The target is the nucleoside diphosphate kinase regulator from Rhodospirillales, possibly a single domain of it.

Target sequence: MNTTPSQGQLPAITLTDTVQERLSELAAAAGDRLPELAEFLERELDRACVVPDDALPPSTVTIGSRVTFVDCDTRQRHTVTLVWPVEEDAMRYRLSIMTPVGAALVGLHTGQSIGWKTRMGAWRRLKVESVR

Starting antibody Fv, with heavy (HC) and light (LC) chains each numbered sequentially: VH: EVKLHQSGAELVNPGASVKISCKAPGYPPTSFLAEWVKQRPGHGLEWIGEIDVGSGKTNYNEKFKDKATFTADTSSNTAYMQLSSLTSDDSAVYYCAKTFFYYWGQGTTVTVSS VL: DIELTQSPSSMYASLGERVTITCKASQDVSNVVNWFQQKPGKSPKTLIYHAKRLMDGVPSRFSGSGSGQDYSLIISSLEFEDMGIYYCLQGKSLPLTFGGGTKLELK

Structure prediction before any mutation:
């Protein structure tokens, strides 16, 4: 291991108790079926600051948030509502938290950026512009 | 809406192959697992396997590893299952389902003539 | 492979009756259990995921319970539209496996 997870360039993220618990369940269910996503989520869960449901700081991405973000590689803006997988609806821009982009967004606040390595080996970077 | 759309019914000869498609509408390409399930009358539901449409990674039920082959077209958000060397035992309704089985396709009936 | 044993394999029930269908796994599946309803000629419809979480649009008379190896689907007050075949699925370990099904018929 050339670096430790605590030395990464990952932004601080904040999750509520409910989101932390349910994401842990989903990561376990994804296990060896979506291993890269599960591993990413497990790292995010290990490093997250967890707060009570009613103590989430404003402008923090959580389930139900309407998020505008920029793909830093293409400069395209996207607006989605972050949802649980069961609530996914691409035609209504409801993005599952169990996707590479959804998993990267959760717990970020406005102005933060995050990069991750996609399943295809490409690096992507996004920046949160607004959270409603 | 979030539904999966499968290709139409197939009537095929023994020994032939058939390719069934399963398309998710909306924004491609995602970490979308396409689950494949077989149902024969009186036999309940059997998991055939799955493919991650984004990465192409597959998991097969060992029972079906010599029968089914999964492929995917990420740009069209479509999964495919090819069934080979068909026999009457392969006559069934084949379903696809989305990640975690939250949503099911409408089914594709395959009938192998004898 | 994890075996799921559903009980009963079939049953008759009266309108308004409380119905319980069980699914026993051969080993711990950590609540990674789904319940499906299938009506004649239709594809399965997901009712419950992760053992106890209700899909949107599913009537509140349906509920799920259990942990470890023992899971149940409960219909608190049976309605005519609830007739069909019910299946459980475990998603904890590959290969994924279904229960044998429970046919629910009106008495």
């Amino acid at each position: 291991m050339n670096t430790t997870p605590s030395q990464g360039q990952l932004p601080a993220i904040t999750l509520t108790d409910t989101v932390q618990e349910r994401l842990s369940e989903l990561a376990a269910a994804a296990g060896d079926r979506l291993p890269e996503l599960a591993e990413f989520l497990e790292r995010e869960l290990d490093r997250a600051c967890v707060v009570p449901d009613d103590a989430l700081p404003p402008s923090t991405v959580t389930i139900g948030s309407r998020v505008t973000f920029v793909d830093c590689d293409t400069r395209q803006r996207h607006t989605v509502t972050l949802v649980w997988p069961v609530e996914e609806d691409a035609m209504r821009y409801r993005l599952s938290i169990m996707t590479p982009v959804g998993a990267a967004l959760v717990g970020l606040h406005t102005g933060q950026s995050i990069g991750w390595k996609t399943r295809m080996g490409a690096w992507r970077r996004l920046k949160v512009e607004s959270v409603r | 809406e979030v539904k999966l759309h499968q290709s139409g019914a197939e009537l095929v000869n023994p020994g032939a192959s058939v390719k069934i498609s399963c398309k998710a509408p909306g924004y491609p390409p995602t970490s979308f697992l396409a689950e494949w399930v077989k149902q024969r009358p009186g036999h309940g539901l059997e998991w055939i396997g799955e493919i991650d449409v984004g990465s192409g990674k597959t998991n097969y039920n060992e029972k079906f590893k010599d029968k089914a082959t999964f492929t995917a077209d990420t740009s069209s958000n479509t999964a495919y299952m090819q069934l080979s060397s068909l026999t009457s035992d392969d006559s069934a309704v084949y379903y696809c389902a989305k990640t975690f089985f939250y949503y099911w396709g409408q089914g594709t009936t395959v009938t192998v003539s004898s | 492979d994890i075996e799921l044993t559903q009980s009963p394999s079939s049953m008759y029930a009266s309108l308004g009756e409380r119905v319980t269908i069980t699914c026993k796994a051969s080993q711990d599946v950590s609540n990674v259990v789904n319940w499906f309803q299938q009506k004649p000629g239709k594809s399965p419809k997901t009712l419950i995921y992760h053992a106890k979480r209700l899909m949107d649009g599913v009537p509140s008379r349906f509920s799920g319970s259990g942990s470890g190896q023992d899971y149940s689907l409960i219909i608190s007050s049976l309605e005519f539209e609830d007739m069909g075949i019910y299946y459980c699925l475990q998603g904890k370990s590959l290969p994924l496996t279904f229960g044998g099904g429970t046919k629910l018929e009106l008495k």

All structures and binding effects described here come from prediction, and none has been measured.

## Variant 1

Problem: How do HC L33M and LC R53I affect the starting design?

Solution: The variant ranks far worse. HC Leu33 originally packs against target Arg33 and Leu34, while LC Arg53 forms a salt bridge with target Glu25. Isoleucine cannot supply that charge, but with no reliable pose, neither edit can be singled out.

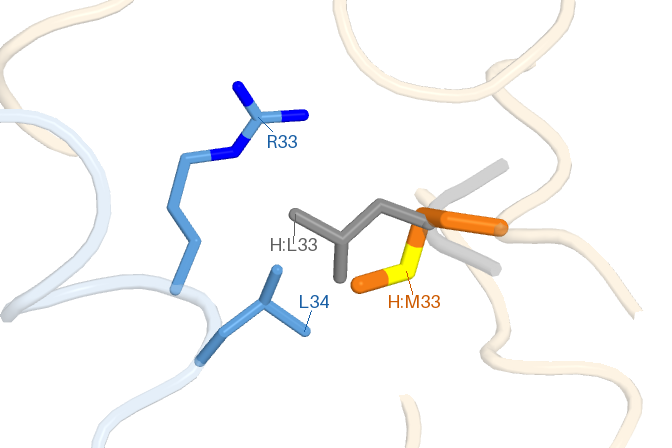
HC L33M near target Arg33 and Leu34, with the old side chain gray, the new one orange and target residues blue. Throughout, dashed lines are the polar contacts of just the one model drawn; the text counts only contacts that most of the models share.

## Variant 2

Problem: What follows from HC S31T with HC Y102F?

Solution: Predicted binding is about unchanged, so the starting design stays. Thr31 gives up serine's hydrogen bond to target Arg119. Phe102 keeps tyrosine's packing on target Pro85 and Val86, suggesting that the ring matters more than its hydroxyl.

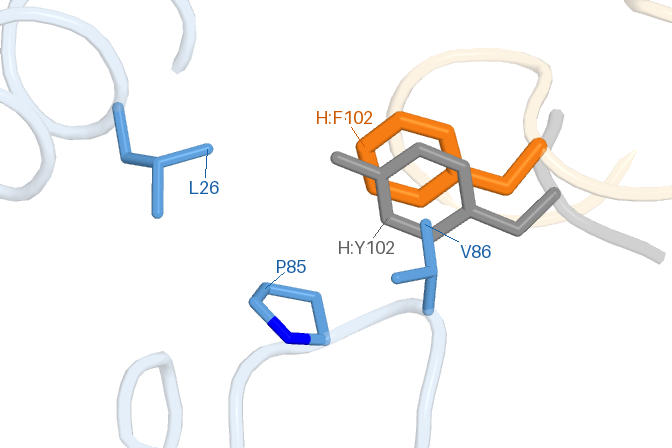
HC Y102F with target Leu26, Pro85 and Val86.

## Variant 3

Problem: What happens with HC F100Y and LC L96F?

Solution: Binding is far less likely, by the model. HC Phe100 lies against target Leu26, Ala29, Ala30 and Met98, and LC Leu96 against target Arg33. A hydroxyl in that nonpolar patch or extra bulk beside the arginine could be responsible, but no trustworthy pose emerges.

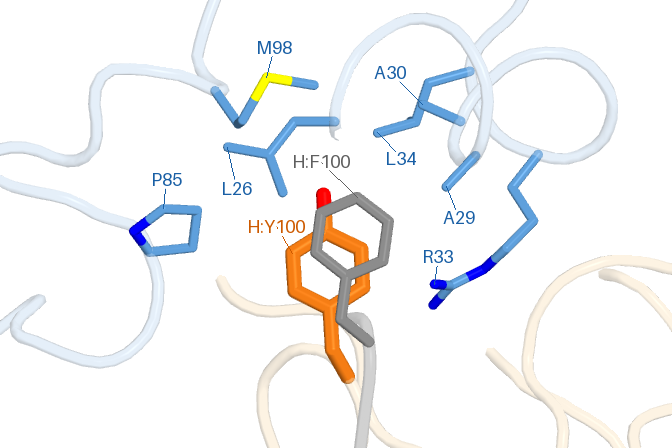
HC F100Y with target Leu26, Ala29, Ala30 and Met98 among its neighbors.

## Variant 4

Problem: How does HC S31K fare with LC L94S?

Solution: It ranks worse, and its placement is uncertain. Lysine brings positive charge where Ser31 hydrogen-bonds to target Arg119, and serine shortens a leucine that packs on target Arg33. Either repulsion or lost packing is plausible.

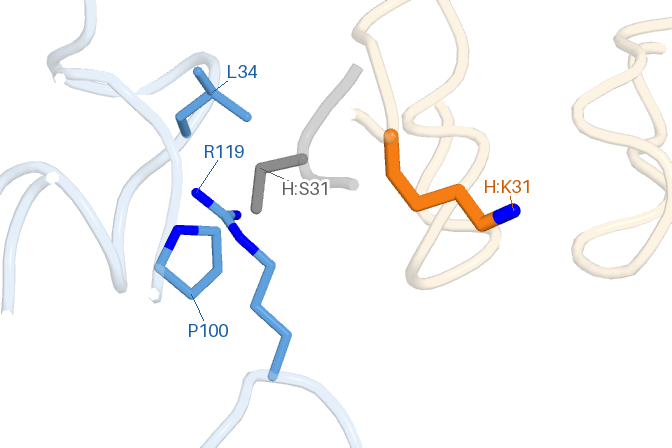
HC S31K, laid onto the earlier pose, with target Leu34, Pro100 and Arg119.

## Variant 5

Problem: What does LC H50Y do alone?

Solution: The ranking hardly moves, and the edit is not kept. In CDR-L2, His50 both packs against and hydrogen-bonds to target Glu25. Tyrosine retains only the packing, so that bond appears dispensable.

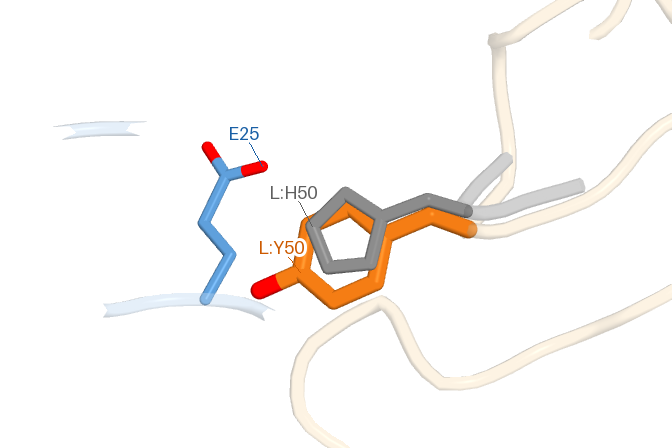
LC H50Y beside target Glu25.

## Variant 6

Problem: What comes of HC F100M with LC Y49D?

Solution: The pair is predicted to weaken binding greatly. Methionine removes the CDR-H3 ring from its nonpolar patch. Aspartate replaces a framework tyrosine that hydrogen-bonds to target Arg22 and packs on target Val86. Lost aromatic packing may explain this, though the new contacts cannot be established.

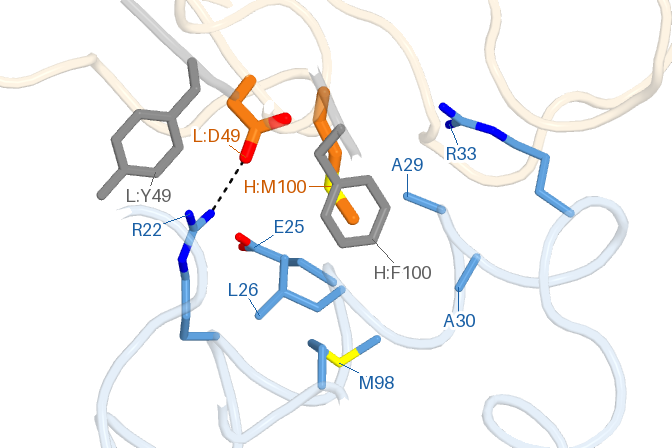
HC F100M and LC Y49D with target residues including Arg22, Leu26 and Met98.

## Variant 7

Problem: How do HC G26S and HC Y102R compare with the best design so far?

Solution: They rank far worse, with no dependable pose. Gly26 only grazes target Ala90 and Met91, whereas Tyr102 rests on target Pro85 and Val86. Arginine may suit that nonpolar surface poorly, or serine may restrict the CDR-H1 backbone.

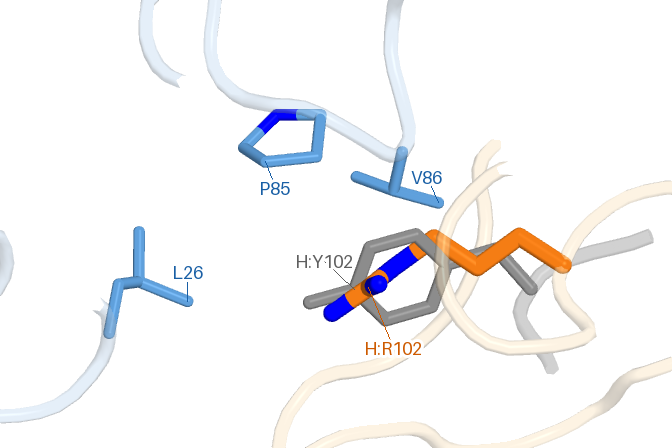
HC Y102R with target Leu26, Pro85 and Val86.

## Variant 8

Problem: What is the effect of HC T30L with LC Y49L?

Solution: The variant ranks better and becomes the best design so far. HC Thr30 merely brushes target Thr99; leucine packs on Thr99 and Val101, and its backbone hydrogen-bonds to target Arg119. LC Leu49 loses tyrosine's contacts with target Arg22 and Val86. The new CDR-H1 contacts may outweigh that loss, although the edits are not tested separately.

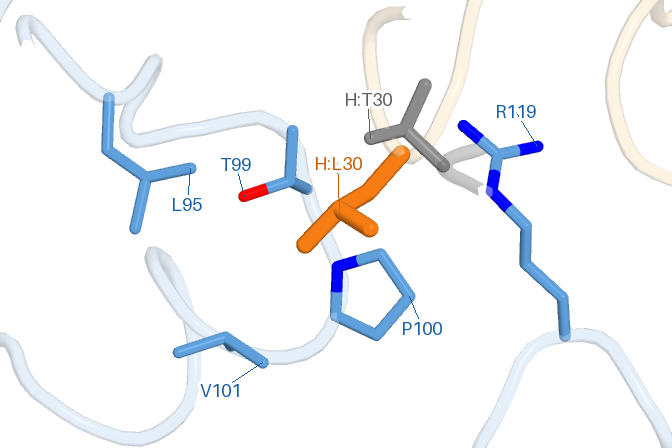
HC T30L with target residues including Thr99, Val101 and Arg119.

## Variant 9

Problem: With HC Leu30 and LC Leu49 in place, what does HC P29F do?

Solution: It is predicted to strengthen binding and is carried forward. Pro29 offers a backbone hydrogen bond to target Arg119, while phenylalanine instead packs against target His78, Leu95 and Val101. Covering this largely hydrophobic surface probably explains the gain, even though HC Leu30 loses its packing on target Thr99.

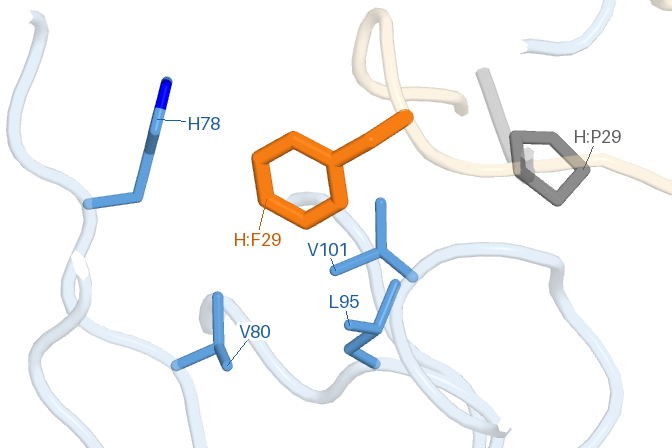
HC P29F, with the old binder laid onto the new pose, near target His78, Val80, Leu95 and Val101.

## Variant 10

Problem: How does LC L96Y change the best design so far?

Solution: This edit alone makes binding far less likely, by the model, and leaves the pose unresolved. Leu96 in CDR-L3 packs on target Arg33, which also forms salt bridges with HC Glu35 and Glu50. A ring may crowd this arrangement, consistent with phenylalanine in variant 3.

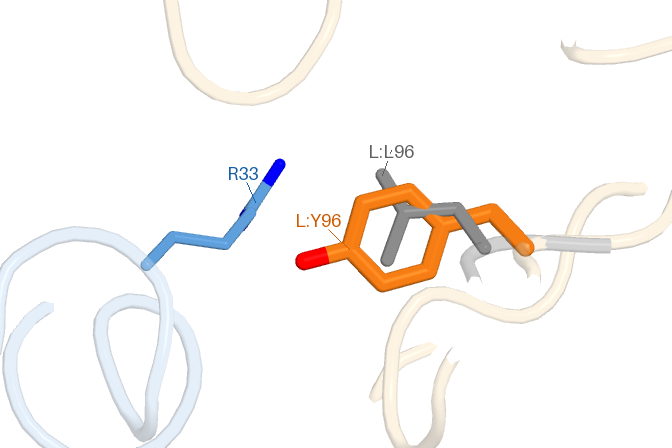
LC L96Y beside target Arg33.

## Variant 11

Problem: What results from HC F100M with LC M55L?

Solution: The variant ranks far worse and cannot be placed reliably. LC Met55 makes only glancing contact with target Val86, while HC Phe100 covers the patch around target Leu26 and Met98. Losing the ring is the likelier cause, though every replacement of Phe100 so far comes with another edit.

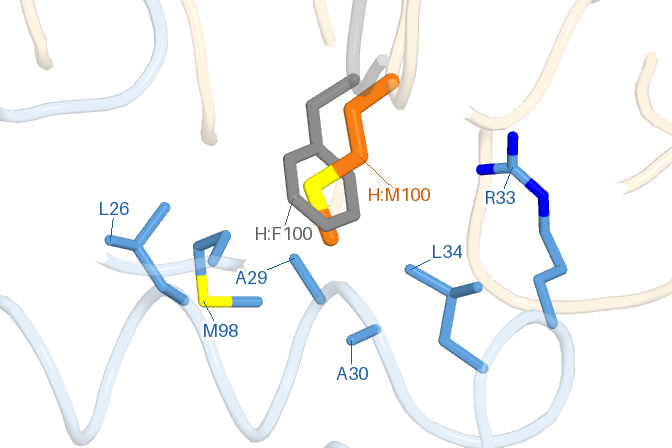
HC F100M with target residues including Leu26, Ala29, Ala30 and Met98.

## Variant 12

Problem: What do HC Y103E and LC V32H do together?

Solution: Predicted binding weakens sharply. HC Tyr103 packs on target Val86 and hydrogen-bonds to its backbone, and LC Val32 sits against target Ala28 and Ala29. Glutamate and the bulkier, polar histidine may each suit these nonpolar neighbors poorly, but no credible pose distinguishes them.

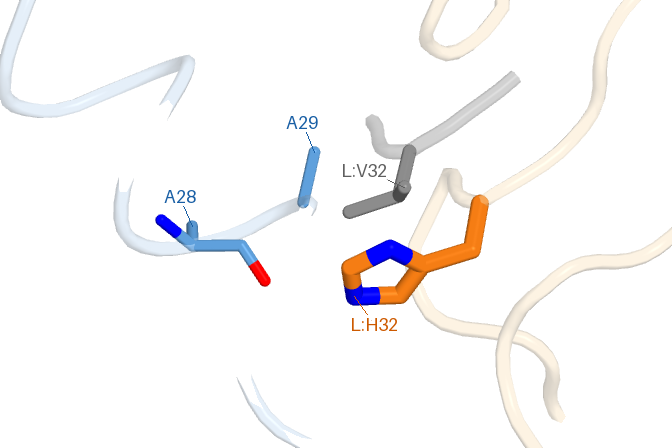
LC V32H with target Ala28 and Ala29.

## Variant 13

Problem: How does HC F29I perform with HC Y103W?

Solution: It ranks worse. Ile29 keeps target Leu95 and gains a backbone hydrogen bond to target Arg119, but loses phenylalanine's reach to His78 and Val101. Trp103 still packs on target Val86, without tyrosine's hydrogen bond. HC Tyr27 and Tyr102 also lose packing on target Ala90 and Pro85, respectively. Reduced coverage may be the cause, with either edit contributing.

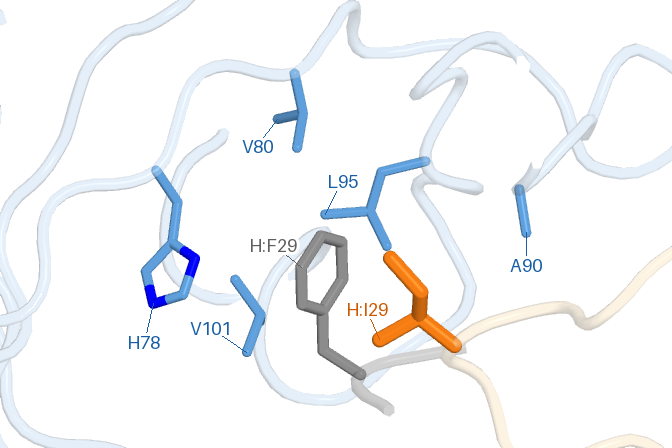
HC F29I with target His78, Val80, Ala90, Leu95 and Val101.

## Variant 14

Problem: What happens with LC L49Y and LC G91S?

Solution: The variant ranks far better, and both edits are kept. Unlike leucine, which has no steady contact, Tyr49 hydrogen-bonds to target Arg22 and packs on target Val86. Ser91, like glycine, only skims target Ala29 and Arg33. CDR-H3 contacts also shift: HC Thr99 gains a backbone hydrogen bond to target Arg33, Phe100 trades target Ala29 and Ala30 for Pro85, and Tyr103 loses its hydrogen bond. Restoring tyrosine plausibly helps, but serine's share is unknown.

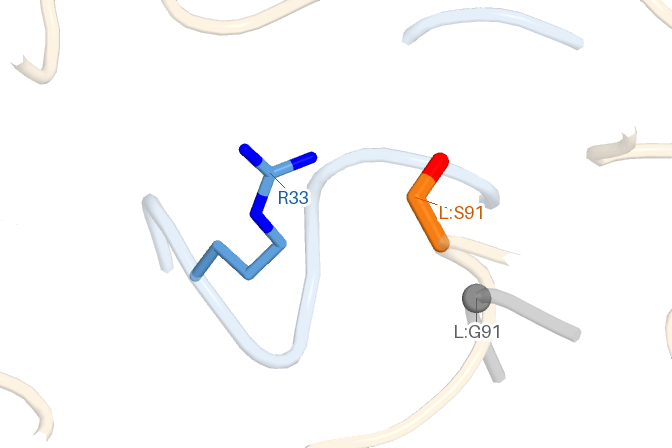
LC G91S beside target Arg33.

## What the predictions favor

Variant 14 is the best overall, ranking far above the start with a confidently predicted interface. Its net edits are HC P29F, HC T30L and LC G91S.

Final sequence: VH: EVKLHQSGAELVNPGASVKISCKAPGYPFLSFLAEWVKQRPGHGLEWIGEIDVGSGKTNYNEKFKDKATFTADTSSNTAYMQLSSLTSDDSAVYYCAKTFFYYWGQGTTVTVSS VL: DIELTQSPSSMYASLGERVTITCKASQDVSNVVNWFQQKPGKSPKTLIYHAKRLMDGVPSRFSGSGSGQDYSLIISSLEFEDMGIYYCLQSKSLPLTFGGGTKLELK

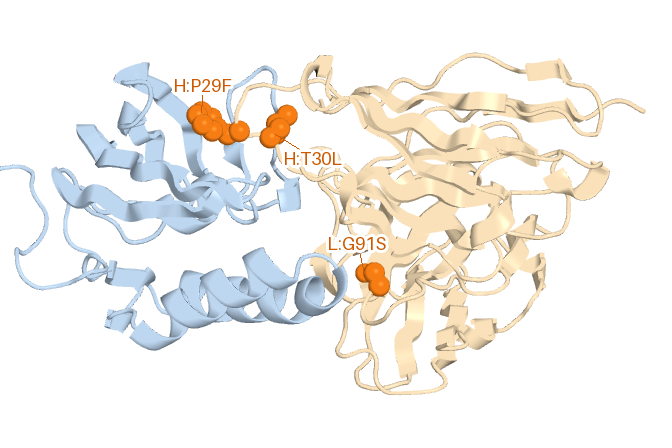
The final complex, with the target pale blue, the binder pale orange and side chains that differ from the start as orange spheres.

The predictions favor large hydrophobic side chains in CDR-H1. In the final model, HC Phe29 covers target Phe69, His78, Leu95 and Val101, while HC Leu30 now packs on target Glu88 and Ala90. They also favor rings near target Pro85, Val86 and Met98: phenylalanine at HC 100, tyrosine or phenylalanine at HC 102, and tyrosine at LC 49.

Target Arg33 is held by acidic HC Glu35 and Glu50, with leucines at HC 33, LC 94 and LC 96 packing around it. HC Lys98 and LC Arg53 supply positive partners for target Glu88 and Glu25, though no variant isolates these salt bridges.

The clearest thing to avoid is tyrosine, and probably any aromatic ring, at LC 96. Paired edits also caution against replacing HC Phe100 or putting charge at HC 102, HC 103 or LC 49.